Redesigning a nanobody against TsaE

An aspartate sits among leucines on a helix of TsaE, putting a negative charge in the middle of a largely oily patch. This tRNA threonylcarbamoyladenosine biosynthesis protein, from a Bacteroidota bacterium, is our target, and the binder is a nanobody.

Target sequence: MVFKVVDLEQSFPLMMDYLLSQDQQKNIYLLKGDLGSGKTTFVKEFVQYLGGEGVHVDSPTFSIVNTYDFTGKIIHHFDLYRLESLEEIEDIGFMEYIDSGNTCFIEWPEKIAEFLPIERVVHIGITVSLNECREYSFS

Starting nanobody: QVQLVESGGGLVQAGGSLRLSCAASGFTSLPKGMYWYRQAPGKEREWVAAIALSGTVTEYADSVKGRFTISRDNAKNTVYLQMNSLKPEDTAVYYCYVRKGTNYWGQGTQVTVSA

The two are predicted to dock like this:
């Protein structure tokens, strides 16, 4: 599924509803895109859409994982960019977060994508075109 | 209480047209997105079309692009699906869907396309 977005305010609710209409098992979101493509902004908008308007969503580049707890929901937000090996990823207790069953957003997921339960995974690709339009792919 | 009521389904020959409607009531504000899904016998429910609040941003499944048109009337809080050039593979129950805090599904309307 691909959304070609010119007006993010209009398109973003459509993308959120698409994701939230999926099988409830599908709650591990793998965010792929270049630096500045809008990966962290996507997580912020998702949290706000679920009723987390007061929740502070920032890039977890340095913290590695941020957890958002709001309105009876828990979301784990990872940035694996700075981790160089599977061993480092395991050392932060990554699989304990996955095994919790909570919703996970994972920025820079390339090193661990193959080890995740495929039935829970949605791949989210974000690309920015030359005219600054964004494409969001969901698979 | 929230209600989604679909109408306009029926039996039609291949190449024919139908227009589906879904009236939404009981929402405190207009839904930001309104959707059509369909479910054929023995298949999973599949997404068909979506329309944003403005009425100008729309998305379609590849299988219906160029044949189906989604529109909305915000004064009536109603979404429409104009289905042209219908094929036997379009035979399904068509569902209206809205998310506002939680998922809301209509009862569905049957569309049957005969060869």
């Amino acid at each position: 599924m691909v959304f070609k977005v010119v007006d993010l305010e209009q398109s973003f609710p459509l993308m959120m509803d698409y994701l939230l209409s999926q099988d409830q098992q599908k709650n591990i979101y793998l965010l792929k895109g270049d630096l500045g493509s809008g990966k962290t902004t996507f997580v912020k908008e998702f949290v706000q859409y679920l009723g987390g308007e007061g929740v502070h969503v920032d890039s977890p580049t340095f913290s590695i994982v941020n957890t958002y707890d709001f309105t009876g929901k828990i979301i784990h937000h990872f940035d694996l960019y700075r981790l160089e090996s599977l061993e480092e990823i395991e050392d932060i207790g990554f699989m304990e977060y996955i095994d919790s069953g909570n919703t996970c957003f994972i920025e820079w997921p390339e090193k661990i994508a193959e080890f995740l339960p495929i039935e829970r995974v949605v791949h989210i690709g974000i690309t920015v075109s030359l005219n600054e339009c964004r494409e969001y792919s969901f698979s | 209480q929230v209600q989604l009521v679909e109408s306009g389904g029926g039996l039609v020959q291949a190449g024919g047209s139908l227009r589906l409607s879904c009236a939404a009531s009981g929402f405190t504000s207009l839904p930001k997105g309104m959707y059509w899904y369909r479910q054929a016998p023995g298949k999973e429910r599949e997404w068909v079309a979506a329309i944003a609040l403005s009425g100008t941003v729309t998305e379609y499944a590849d299988s219906v692009k160029g044949r189906f048109t989604i529109s909305r009337d915000n004064a009536k809080n109603t979404v429409y699906l104009q289905m042209n050039s219908l094929k036997p593979e379009d035979t399904a129950v068509y569902y209206c869907y809205v998310r506002k805090g939680t998922n809301y599904w209509g009862q569905g309307t049957q569309v049957t396309v005969s060869a």

Nothing here is measured in a lab: structures and binding effects alike are computed predictions. Residues are numbered sequentially along each chain, without an antibody numbering scheme.

The aspartate is the target's D17, in a helical stretch that includes Q10, P13, L14, L20 and S21, with F3 on a nearby strand. Each variant alters the nanobody, starting from the best design so far, and is compared with that design.

1. Is the predicted effect of S54→V/Y97→T on affinity positive, negative, or null? Result: Negative. S54 in CDR2 hydrogen-bonds to the target's Q10, and Y97 in CDR3 rests against the target's S21. Valine has no hydroxyl and threonine lacks tyrosine's reach, so either change could be responsible. The variant cannot be placed reliably on the target, leaving its contacts unknown.

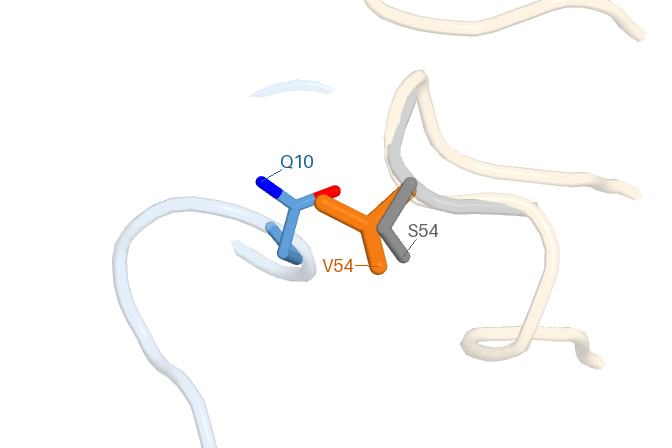
S54→V overlaid on the earlier pose near the target's Q10, with the old side chain gray, the new one orange and target residues blue. In every panel, a dashed line is a polar contact in that particular model; the discussion ignores those that don't recur across predictions.

2. How does G33→H alter the way the binder is predicted to recognise the target? Result: Recognition worsens. G33 in CDR1 just grazes the target's L14 and D17. With histidine there, the binding position becomes uncertain, perhaps because a ring needs room that glycine does not.

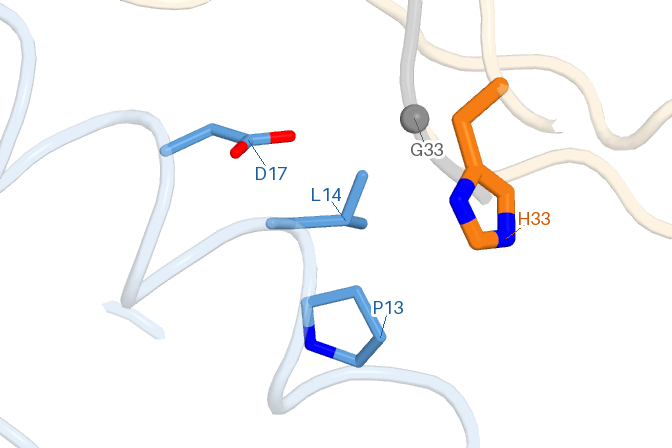
G33→H beside the target's P13, L14 and D17.

3. Is I51→V expected to render the binder less effective at binding the target? Result: No, more effective. This CDR2 residue only brushes the target's L14, both before and after losing a carbon, so the contacts do not explain the gain. V51 is carried forward.

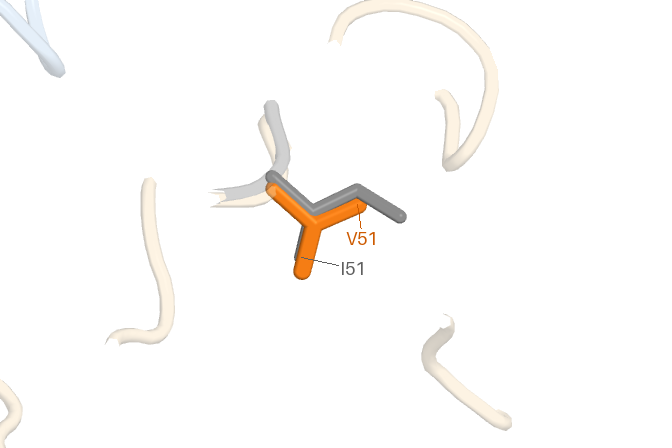
I51→V, with no target residue close enough to draw.

4. Does S54→D help or hurt predicted binding? Result: Hurts. Aspartate keeps the backbone hydrogen bond to the target's Q10 but loses the one from serine's side chain. It also puts a negative charge near the target's D7, and repulsion between the two is a plausible cause.

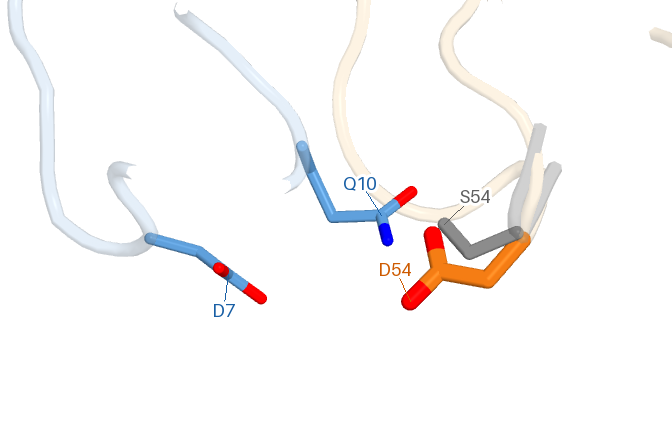
S54→D with the target's D7 and Q10.

5. Is the computed effect of Y97→L on affinity positive, negative, or null? Result: Strongly negative. Tyrosine lies against the target's S21, while the leucine variant finds no dependable fit. A shorter, branched side chain may be a poor substitute for a flat ring along this helix.

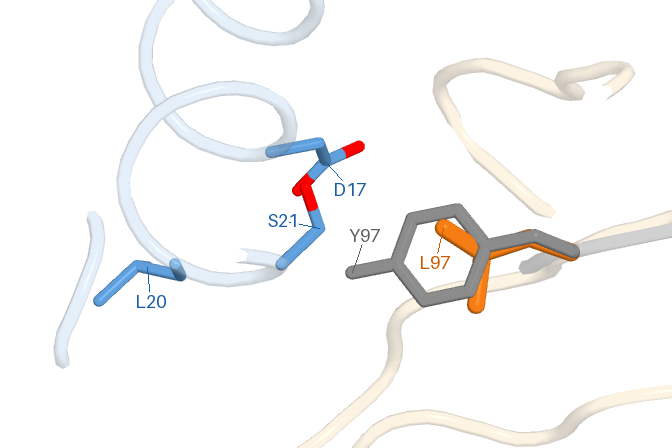
Y97→L overlaid on the earlier pose, with the target's D17, L20 and S21.

6. How does K32→L alter modelled recognition of the target? Result: Recognition worsens sharply. K32 in CDR1 leans on the target's P13, and with leucine the arrangement of the complex is unresolved. Lysine can offer a long carbon chain to proline while keeping its charged tip in water, which may be what leucine fails to replace.

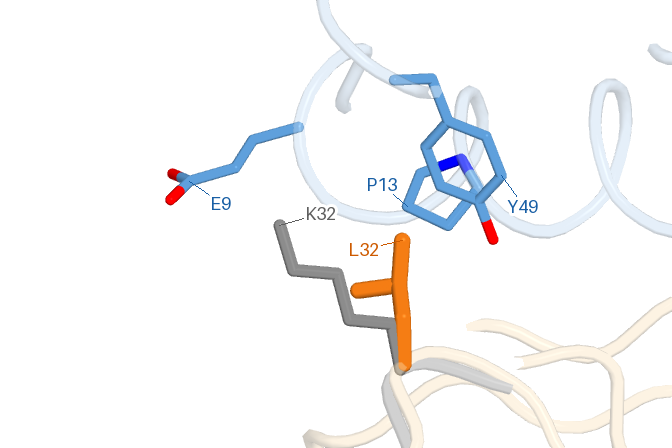
K32→L overlaid on the earlier pose, with the target's E9, P13 and Y49.

7. Is G33→R predicted to make the binder less effective? Result: Yes, far less effective. Arginine might in principle pair with the target's D17, which the glycine skims, but no trustworthy complex emerges. As with histidine, lack of space is the likely problem.

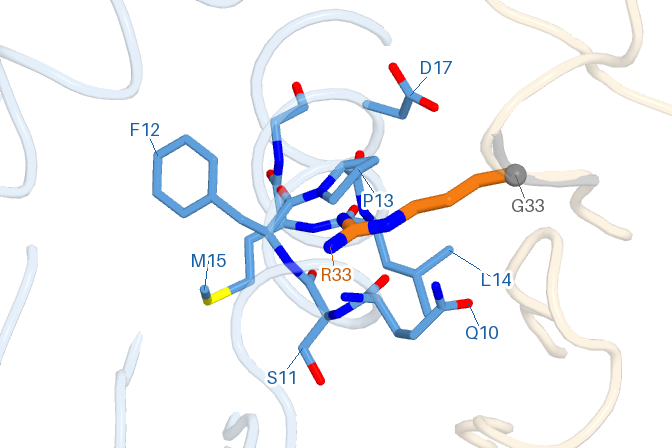
G33→R overlaid on the earlier pose, with the target's Q10 through D17.

8. Does E59→H help or hurt modelled binding? Result: Helps. Both side chains at this CDR2 position touch the target's F3, but histidine adds a hydrogen bond to the target's S11. The binder's framework residue W47 now reaches F3 too. A mostly neutral ring probably suits an aromatic neighbour better than a carboxylate does, and H59 stays.

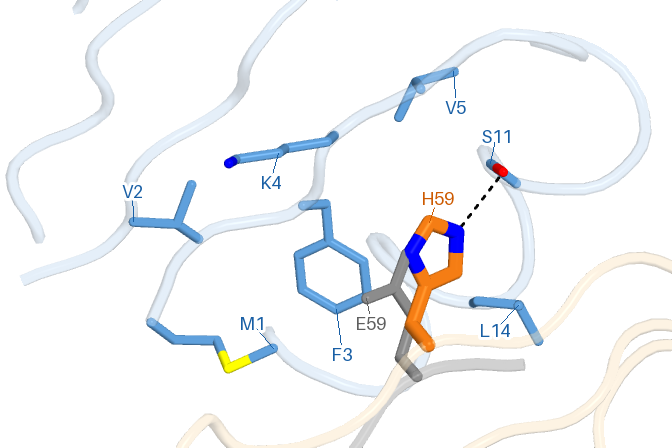
E59→H with the target's M1 through V5, S11 and L14.

9. Is the predicted effect of Y35→M on affinity positive, negative, or null? Result: Strongly positive. Y35 in CDR1 touches the target's L14 and D17 and hydrogen-bonds to the latter. Methionine gives up that bond, keeps both contacts and extends to the target's Y18, while the binder's Y97 settles against D17. A flexible, nonpolar chain seems to fit the helix better than a rigid ring here, so M35 is kept.

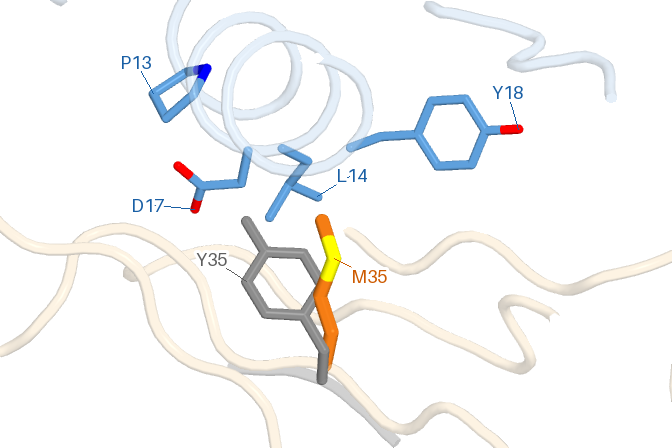
Y35→M with the target's P13, L14, D17 and Y18.

10. How does S54→N/R99→W alter predicted recognition? Result: Recognition improves. N54 retains the backbone hydrogen bond to the target's Q10, though serine's side-chain bond goes. In CDR3, W99 covers the target's D17 and L20 as arginine does, and also reaches the target's Y49 and L50, nonpolar partners well suited to a broad ring.

Elsewhere, the binder's Y37 and V57 gain contact with the target's S21 and D7, respectively. M35 loses the target's L14 and Y18, and Y97 loses a hydrogen bond to the backbone of D17. Neither change can be credited alone, and both are carried forward.

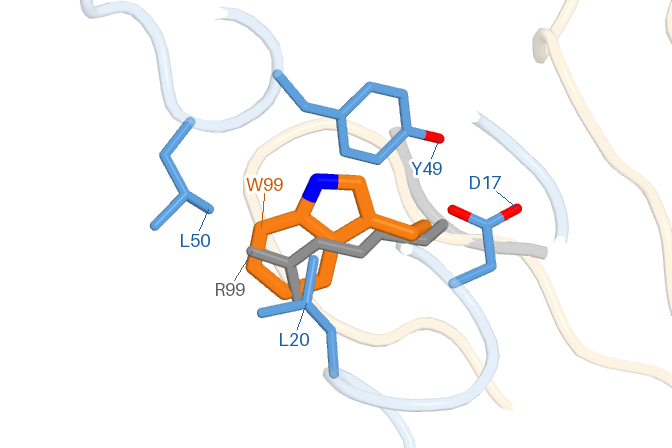
R99→W with the target's D17, L20, Y49 and L50.

11. Is G33→F expected to leave the binder less effective at binding? Result: Yes, much less effective. Phenylalanine could be an oily partner for the target's L14, yet the model cannot settle on a binding position. Polar, charged and nonpolar replacements all fare worse than glycine, which points to bulk or to a need for glycine's backbone freedom.

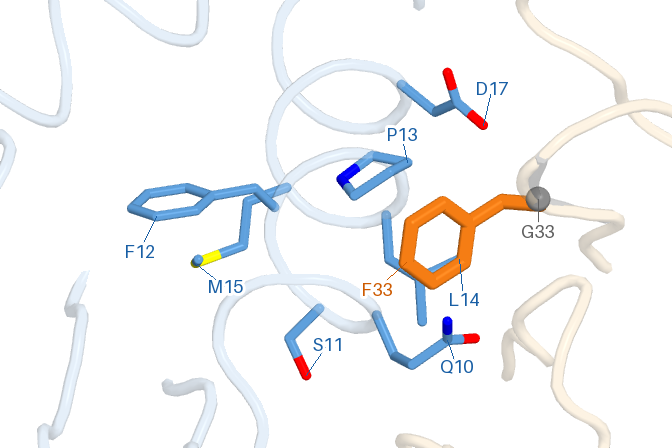
G33→F overlaid on the earlier pose, with the target's Q10 through M15 and D17.

12. Does W99→I help or hurt computed binding? Result: Hurts badly. Isoleucine still touches the target's D17 and L20 but falls short of its Y49 and L50. Although the binder's M35 regains L14, its Y97 leaves D17, N103 loses a hydrogen bond to the L20 backbone, and W105 leaves S21. Being nonpolar is apparently not enough without tryptophan's reach.

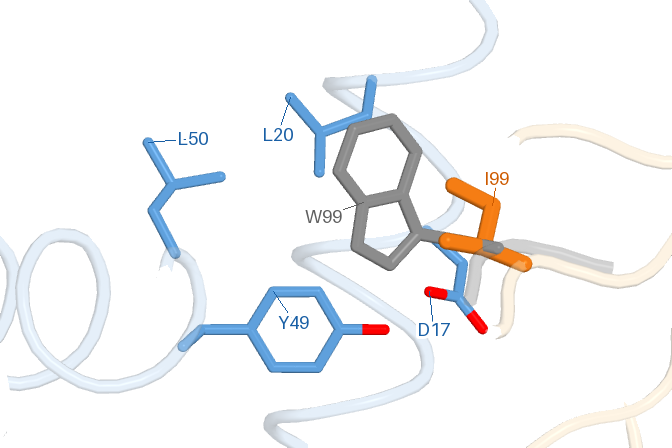
W99→I with the target's D17, L20, Y49 and L50.

13. Is the modelled effect of N54→T/Y97→W on affinity positive, negative, or null? Result: Strongly negative. T54 restores a side-chain hydrogen bond to the target's Q10, W97 adds the target's L20 to its contacts with D17 and S21, and M35 recovers L14 and Y18. However, the binder's N103 loses its bond to the L20 backbone and W105 loses S21. The larger ring may displace these neighbours, but the two changes cannot be separated.

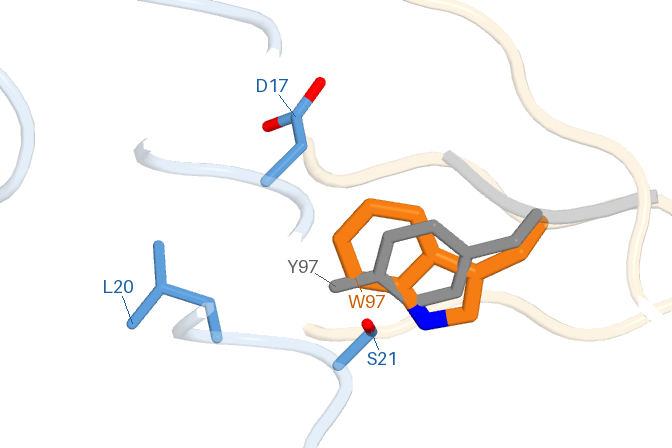
Y97→W with the target's D17, L20 and S21.

14. How does A50→I alter computed recognition? Result: Recognition worsens greatly. Either side chain at this CDR2 position touches the target's L14. With isoleucine, the binder's Y37 gains a hydrogen bond to the target's Q22, but W47 loses F3, V57 loses D7 and H59 loses its bond to S11. The extra bulk probably wedges this side of the interface apart.

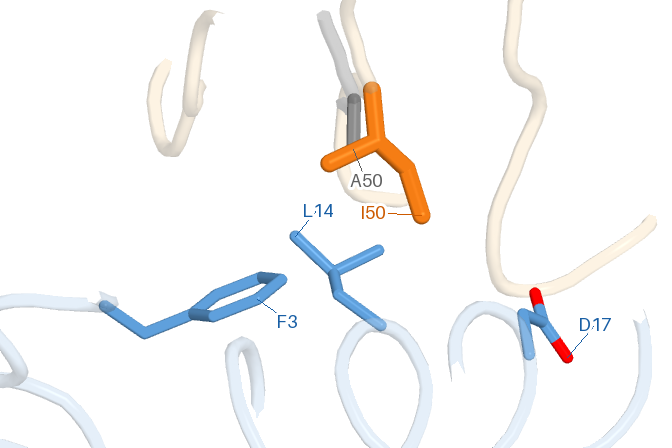
A50→I with the target's F3, L14 and D17.

15. Is H59→E predicted to render the binder less effective? Result: Yes, less effective. Glutamate still meets the target's F3 but drops the hydrogen bond to S11. The binder's W47 and V57 lose the target's F3 and D7, although M35 regains L14 and Y18. This reversal supports histidine's advantage in a second background.

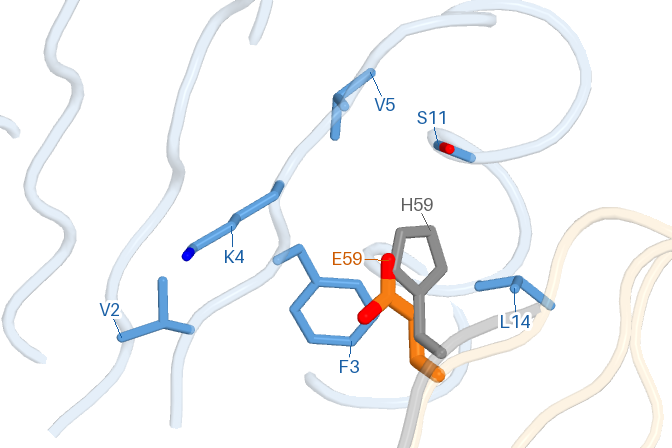
H59→E with the target's V2 through V5, S11 and L14.

The best design overall is variant 10, carrying Y35→M/I51→V/S54→N/E59→H/R99→W. It is predicted to bind far better than the starting nanobody, and its interface is modelled with confidence.

Final nanobody: QVQLVESGGGLVQAGGSLRLSCAASGFTSLPKGMMWYRQAPGKEREWVAAVALNGTVTHYADSVKGRFTISRDNAKNTVYLQMNSLKPEDTAVYYCYVWKGTNYWGQGTQVTVSA

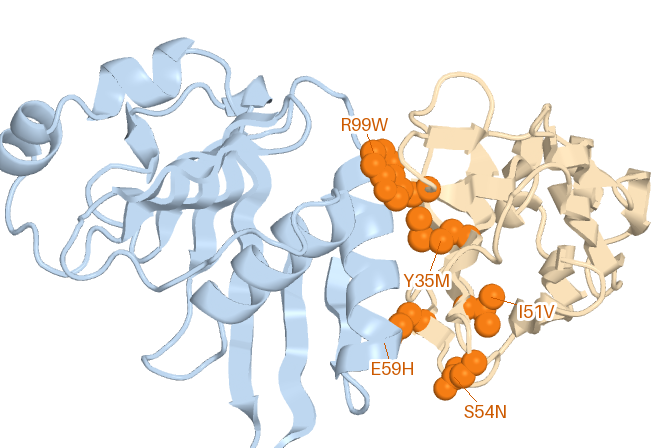
The final complex, with the target pale blue, the binder pale orange and side chains that differ from the start as orange spheres.

What does TsaE want from a binder? Around the target's D17, the predictions favor close nonpolar contact: flexible methionine at binder position 35, tyrosine at 97 and a broad tryptophan at 99 that spans to the target's L20, Y49 and L50. The binder's Y37, N103 and W105 hold the end of the helix at L20 and S21.

Toward the target's F3 and S11, they favor histidine at binder position 59, supported by W47. Lysine at 32 suits the target's P13, and an uncharged polar residue at 54 appears to suit its Q10. Valine is preferred at 51, for reasons the contacts leave open.

The predictions favor keeping G33 and A50 small beside the target's L14. They argue against acidic side chains at 54 and 59, and against swapping K32, Y97 or W99 for a shorter, branched hydrophobic residue.